User: My target is an ABM domain-containing protein, and my binder is a nanobody.

Target: MTVIVAGKVYVDPEKRDRYVEGHQVIVEKARAHPGCLDVVISADTLEPGRVNIFEYWESEEVLNAWRAISPRPTYSAEIRDGEVFKHRVSYSGPPFD

Starting nanobody: QLQLVESGGGLVQPGGSLRLSCAASGFNFQLYDMAWVRQPHGKGLEYIATIEAFFGYQYYSDSVKGRFTISRDNAKNTLYLQMNSLKPEDTAMYYCARLKDFSSVTIDYKGQGTQVTVSS

Computed backbone of the complex, before any changes:
Amino acid sequence: MTVIVAGKVYVDPEKRDRYVEGHQVIVEKARAHPGCLDVVISADTLEPGRVNIFEYWESEEVLNAWRAISPRPTYSAEIRDGEVFKHRVSYSGPPFD
Amino acid sequence: QLQLVESGGGLVQPGGSLRLSCAASGFNFQLYDMAWVRQPHGKGLEYIATIEAFFGYQYYSDSVKGRFTISRDNAKNTLYLQMNSLKPEDTAMYYCARLKDFSSVTIDYKGQGTQVTVSS
């Protein structure tokens, strides 16, 4: 069963872009990890302090294995707020049908 | 009144297991990266495991990698350390710590500790 981890965190707006850049190493390594379907850590287009998170994994076991070996970010900042959920996917299909 | 209260330490034989807990209060636990550090008698602090608040990334010192597992339950404001295949060298005071900065692993608060003793 595939899993999606998705949500948002908020940091100081003046540090947000550097925070996103500091996670580039994590995105690069995650996308190369066996069983990673996609990973995105990106700046929100509307809210200046918001960072959007999307992870897509073949299974929860693969996600847990990745979490145990992920590199550290090269820059971090105090998280002021956040909400991130794991979704166990029962079906994936075309966006139109 | 920020508090970090460790428990679950004790005396265990080599090869045994223990599970440490840390109850957090007085701050928004879910926002903070957390760590376990230890201090063997007469020695300095050793960082042994860290866990990130939202992404859940875990980092381990070489001395415990593969034997210890850090985890957290944000709904219970609790940090855990599962310690397996314990060795006499693991004997130390174990502290729960809140990190100021995950990339530099800087501690801003540390609990009172719980003693782990591994001896035959």

What is the site like?

Advisor: It combines hydrophobic strand residues (V9, I53, V84), helical residues around R67, a loop including R72 to S76, and the acidic E78 and D81. Numbering is sequential along each chain, without an antibody scheme. Every structure and binding effect here is computed, not measured.

User: Give me a call on the nanobody substitutions L to M at position 31 and F to M at position 54: keep, cut, or indifferent?

Advisor: Cut; predicted binding worsens greatly. Originally, L31 rests against target D81, and F54 sits among target V9, I79, G82 and V84. Flexible methionines may fit less snugly, but the mutant cannot be placed reliably.

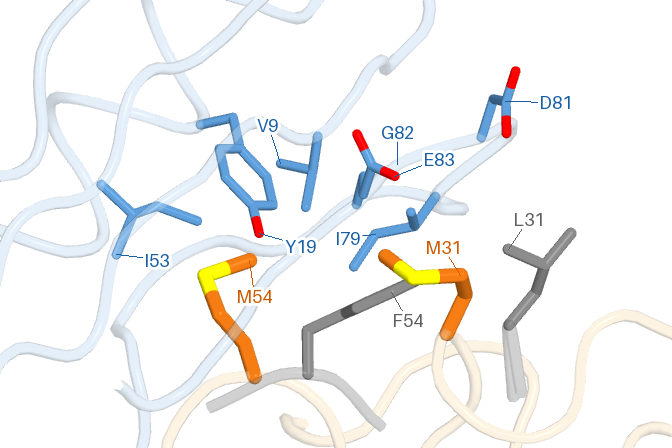
Methionines at 31 and 54 near target V9, I79 and D81, with old side chains gray, new ones orange and target residues blue. In every panel, a dashed line is a polar contact in that particular model; the text goes by what most predictions agree on, which may be fewer bonds.

User: L to E at position 31 with Y to L at position 32: stronger or weaker?

Advisor: Much weaker, as modelled, with no dependable placement. L31 meets target D81 and Y32 grazes target E78, so added negative charge may be repelled.

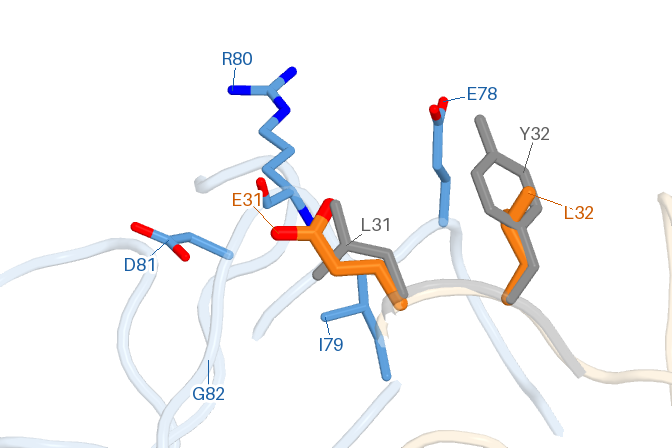
E31 and L32 overlaid on the earlier pose, near target E78 and D81.

User: Does F to Y at position 55 outperform the baseline?

Advisor: No, it is predicted to underperform badly. F55 nestles against target H23, I41 and I53, while the mutant's position is uncertain. Burying a hydroxyl there may be costly.

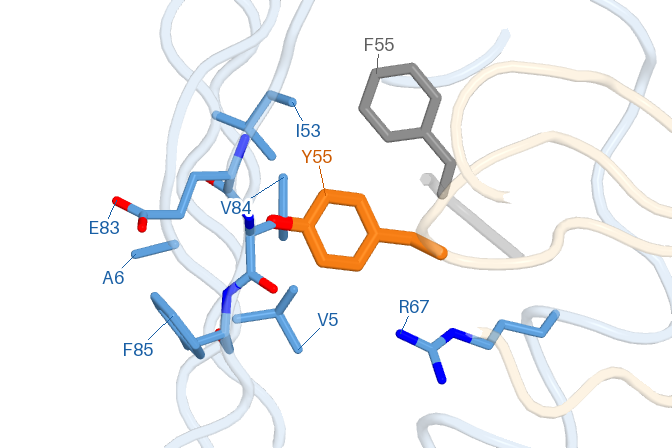
Y55 overlaid on the earlier pose, near target I53 and R67.

User: Would F to Y at position 102 with S to D at position 104 gain or lose affinity?

Advisor: Likely neither; predicted affinity holds. F102 touches target P73 and makes a backbone hydrogen bond to target R72, whereas Y102 only brushes target S76. Binder Y59 also loses its bond to R72, and position 104 stays unengaged. These losses leave the tie unexplained.

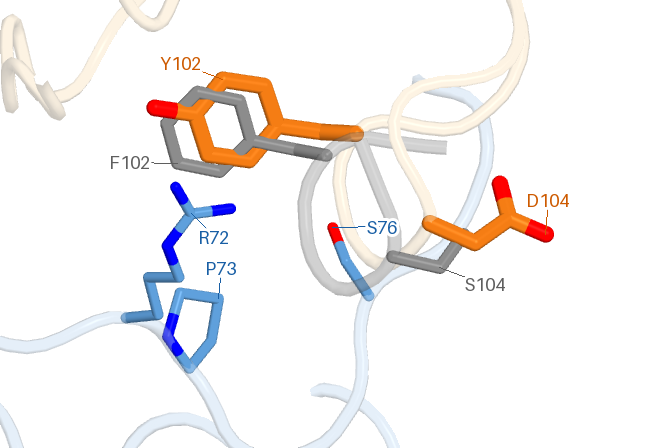
Substituted Y102 and D104 with target R72, P73 and S76.

User: Keep or cut F to I at position 54 with F to N at position 55?

Advisor: Cut; computed binding is far worse, with no clear arrangement. Both rings occupy hydrophobic surface, which polar asparagine probably suits poorly, though neither substitution is isolated.

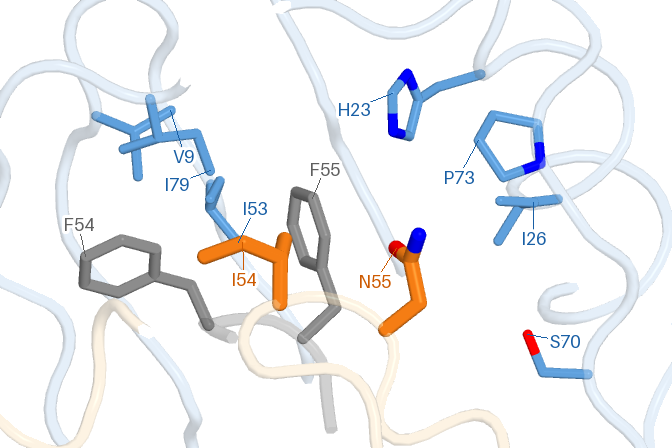
Substituted I54 and N55 with target V9, H23 and I53.

User: Is S to D at position 104 alone stronger or weaker?

Advisor: Neither; the prediction is about equal. Neither residue holds a lasting target contact, which may explain the tolerance.

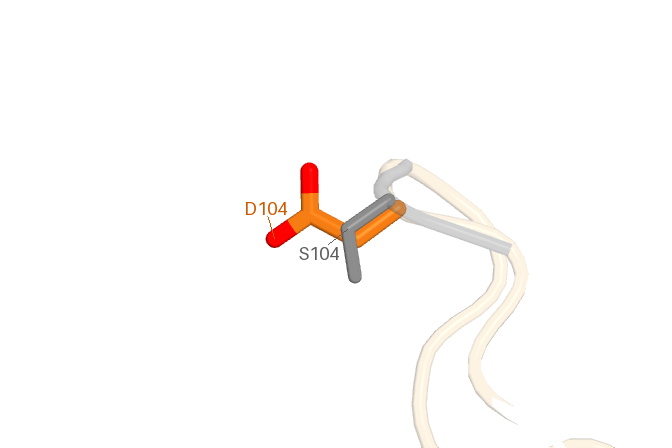
Substituted D104, with no target residue close enough to draw.

User: Does D to A at position 33 with F to L at position 54 beat the baseline?

Advisor: No, modelled binding is worse, and placement is unreliable. D33 has no consistent target contact. Either shrinking F54 or losing internal support from D33 could be responsible.

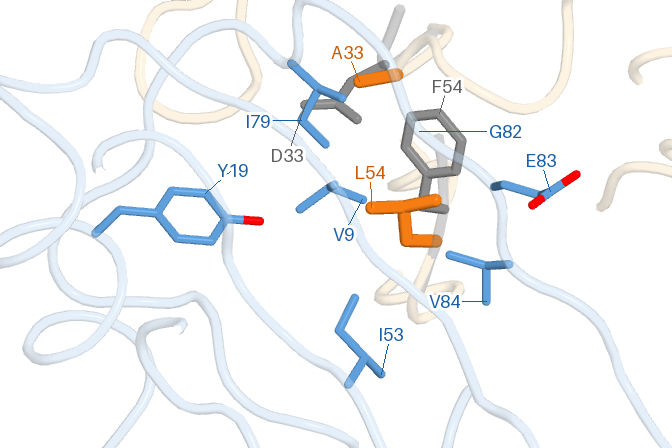
Substituted A33 and L54 with target V9, I79 and V84.

User: Assess Y to E at position 57 with V to K at position 105: affinity gained or lost?

Advisor: A large loss is expected. Y57 lies against target I26, W66, R67 and S70, while V105 skims target R72. The mutant has no settled pose; lost aromatic packing or lysine repelling arginine could contribute.

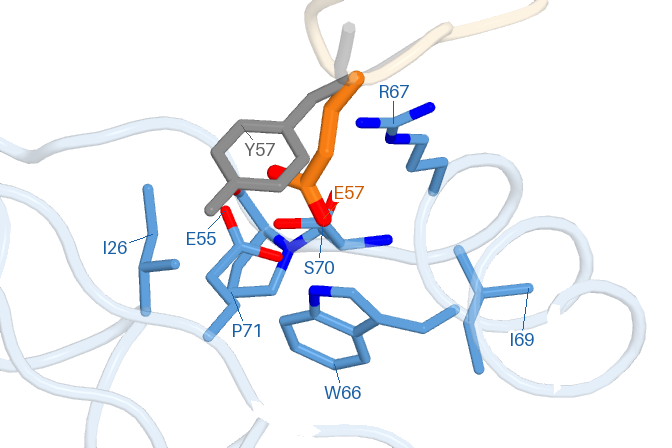
E57 overlaid on the earlier pose, near target I26, W66 and R67.

User: Your call on G to E at position 56?

Advisor: Cut; predicted binding worsens. G56 just reaches target R67, but glutamate yields no trustworthy pose despite the opposite charges. The loop may need glycine's small size or flexibility.

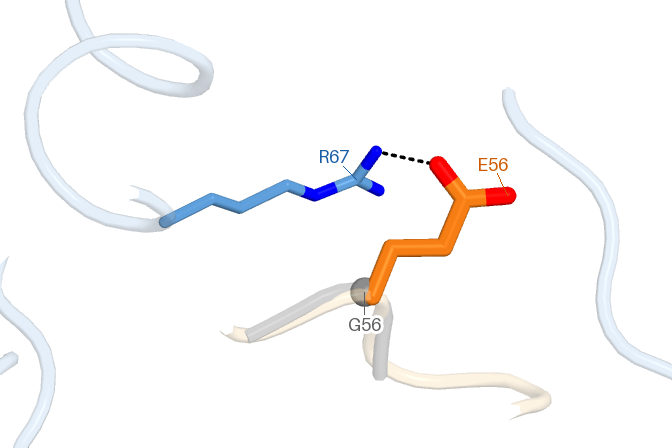
Substituted E56 with target R67.

User: Stronger or weaker with Q to W at position 30?

Advisor: Weaker, by prediction. Q30 lightly touches target G82, and bulky tryptophan may not fit, though its contacts cannot be assigned.

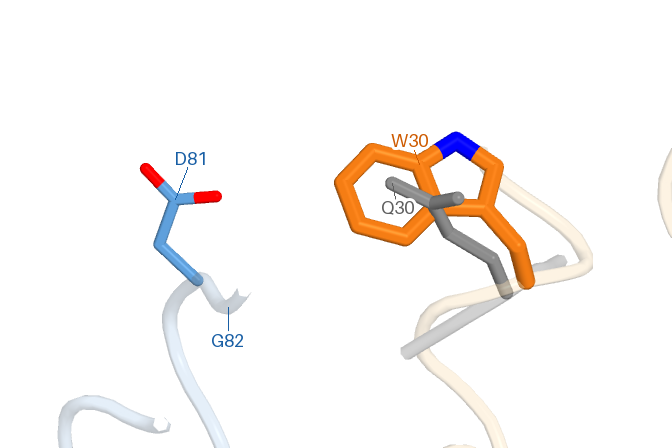
Substituted W30 with target D81 and G82.

User: Does F to P at position 54 outperform the baseline?

Advisor: No, they are predicted to perform alike. Proline retains target V9 and I79, trading G82 and V84 for I53. Binder L31 picks up target I79 and G82, perhaps compensating, while binder Y59 loses contact with target S70 and its bond to R72.

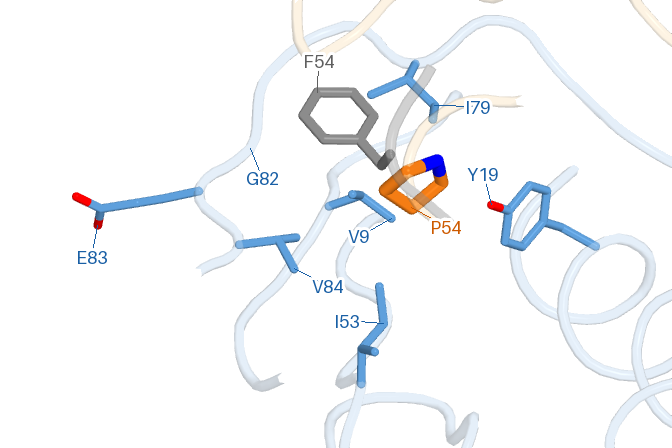
Substituted P54 with target V9, I53 and I79.

User: Is G to L at position 56 likely to gain or lose affinity?

Advisor: It is expected to lose affinity. Where glycine grazes target R67, leucine reaches target I53, but binder F55 loses target H23, and binder Y57 loses target W66 and R67. The added bulk seems to displace its neighbours.

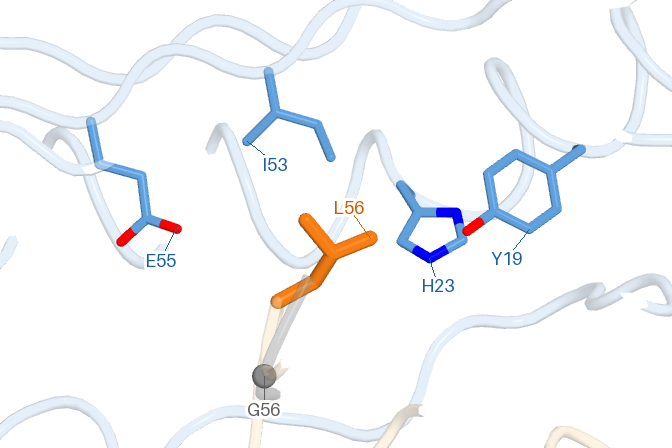
L56 near target H23 and I53, with the old binder overlaid on the new pose.

User: Keep or cut Q to R at position 30 with S to A at position 103?

Advisor: Keep; predicted binding improves, making this the baseline. Both original residues make only glancing contact. R30 now forms a salt bridge with target D81 and hydrogen-bonds to the backbone of G82. A103 meets target Y75 and makes a backbone hydrogen bond to S76. Binder D101 also bonds to S76, and binder F102 and V105 settle against target R72. Either substitution could drive the gain.

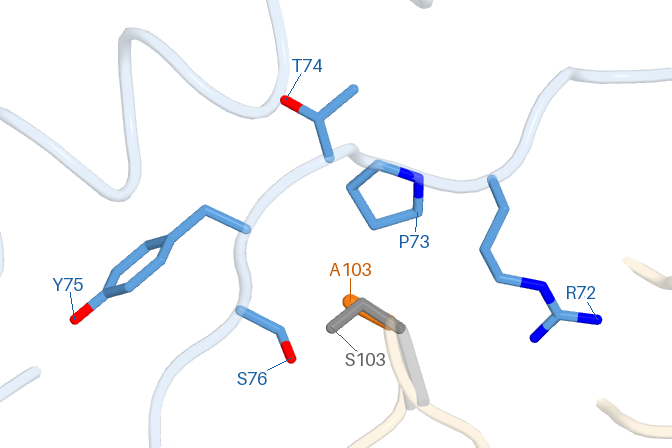
Substituted A103 with target P73, Y75 and S76.

User: On that baseline, is F to L at position 54 stronger or weaker?

Advisor: Neither; computed binding is about equal, so F54 stays. Leucine keeps target I79 and G82 but releases V9 and V84. Neighbours may compensate: binder F55 takes up V84, and binder Y57 hydrogen-bonds to target E55 and W66.

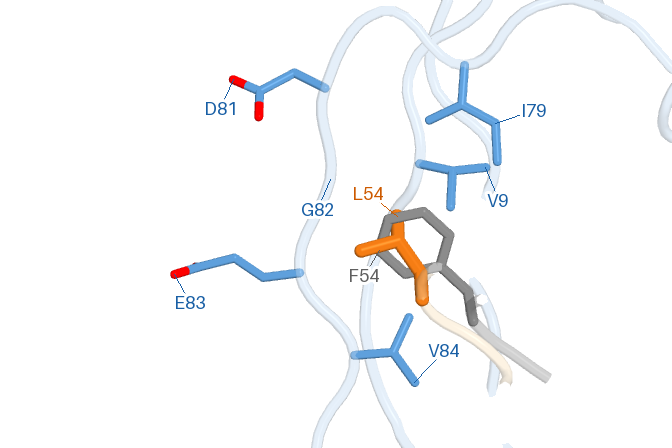
Substituted L54 with target V9, I79 and G82.

User: Does F to L at position 55 with F to Y at position 102 outperform the baseline?

Advisor: Yes, by a wide predicted margin, and both carry forward. L55 keeps target I53 and the backbone bond to R67, dropping H23. Y102 keeps target P73 and the backbone bond to R72, but loses R72 packing and the S76 bond. Binder A103 gains target P73, though it and D101 lose their S76 bonds. Leucine may fit more comfortably, but the contacts neither explain the gain nor apportion it.

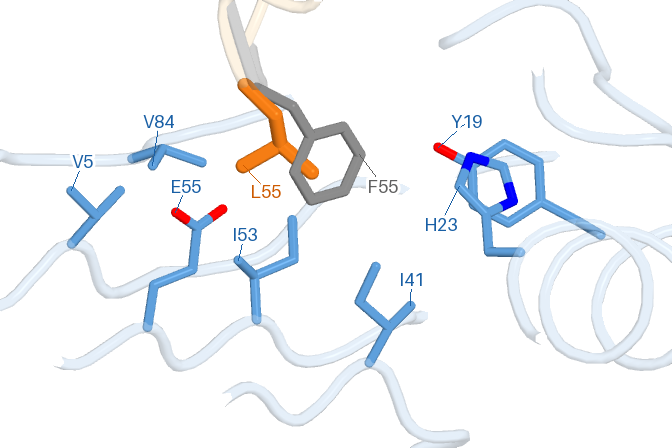
Substituted L55 with target H23, I41 and I53.

User: Would Y to K at position 32 gain or lose affinity?

Advisor: It gains predicted affinity and joins the baseline. Tyrosine only brushes target E78, whereas lysine forms a salt bridge, plausibly suiting this acidic edge. Binder D101, Y102 and A103 also recover hydrogen bonds to target S76.

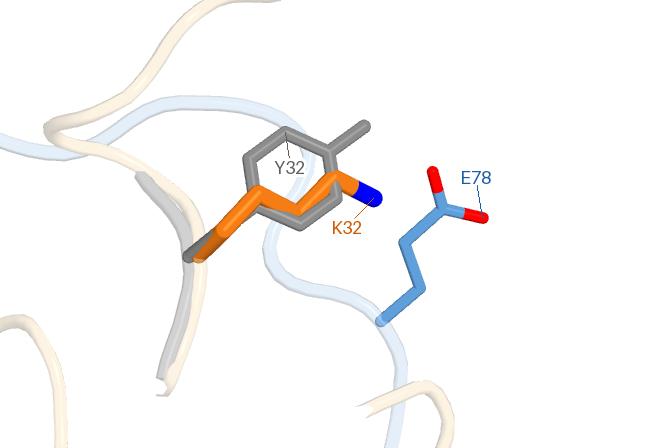
Substituted K32 with target E78.

User: Your call on R to Q at position 30 with A to S at position 103?

Advisor: Cut; modelled binding worsens sharply. Q30 gives up target D81 and G82. S103 still lies against target P73, Y75 and S76, but its backbone bond to S76 disappears, as does binder Y102's. The lost salt bridge and hydrogen bonds may all matter.

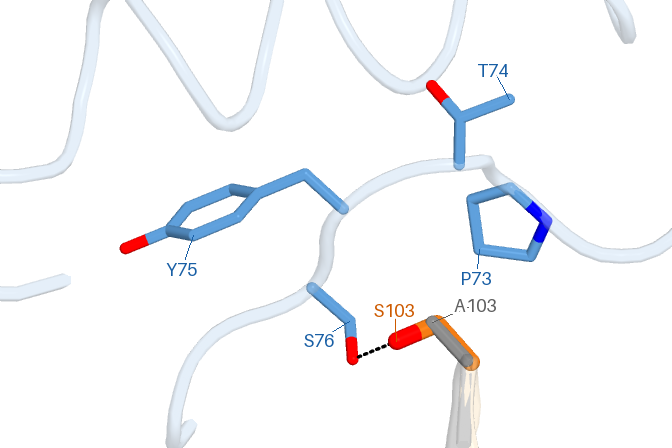
Restored S103 with target P73, Y75 and S76.

User: L to P at position 31 with D to Y at position 101: stronger or weaker?

Advisor: Far weaker in prediction, without a reliable pose. L31 contacts target D81, and D101 bonds to target S76. Proline may distort the loop carrying R30 and K32, while tyrosine may crowd S76.

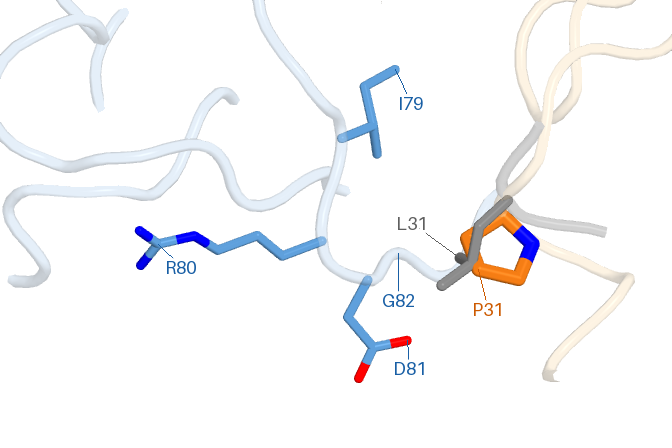
Substituted P31 with target I79, D81 and G82.

User: Which design is best overall, and what does this target want?

Advisor: The best carries R30, K32, L55, Y102 and A103, with a confidently modelled interface and far better predicted binding than the start.

Final nanobody: QLQLVESGGGLVQPGGSLRLSCAASGFNFRLKDMAWVRQPHGKGLEYIATIEAFLGYQYYSDSVKGRFTISRDNAKNTLYLQMNSLKPEDTAMYYCARLKDYASVTIDYKGQGTQVTVSS

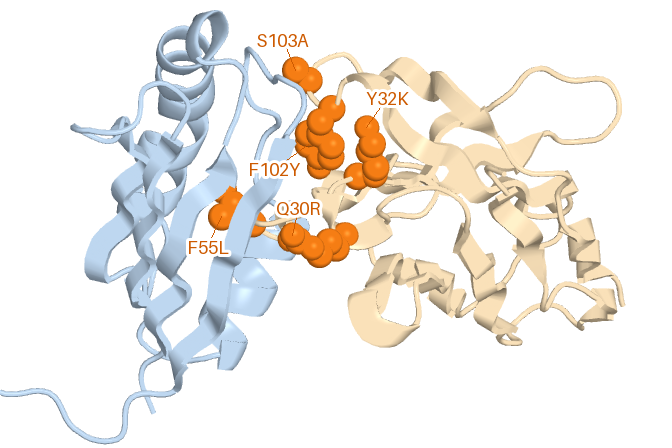
The final complex, with the target pale blue, the binder pale orange and changed side chains as orange spheres.

The predictions favor positive side chains at binder positions 30 and 32, flanking L31 and pairing with target D81 and E78. They favor nonpolar residues over the target's strands: phenylalanine at 54, where proline or leucine is tolerated, and leucine at 55, judged together with Y102. Binder Y57, Q58 and Y59 supply packing and a backbone bond around target R67 to R72. Binder D101, aromatic Y102 and small A103 hold the target's loop through packing and hydrogen bonds to S76.

They disfavor tryptophan at 30, tyrosine at 55, and glutamate or leucine replacing G56. Acids at 31 or 57, proline at 31 and asparagine at 55 also look risky, though that evidence comes only from paired substitutions.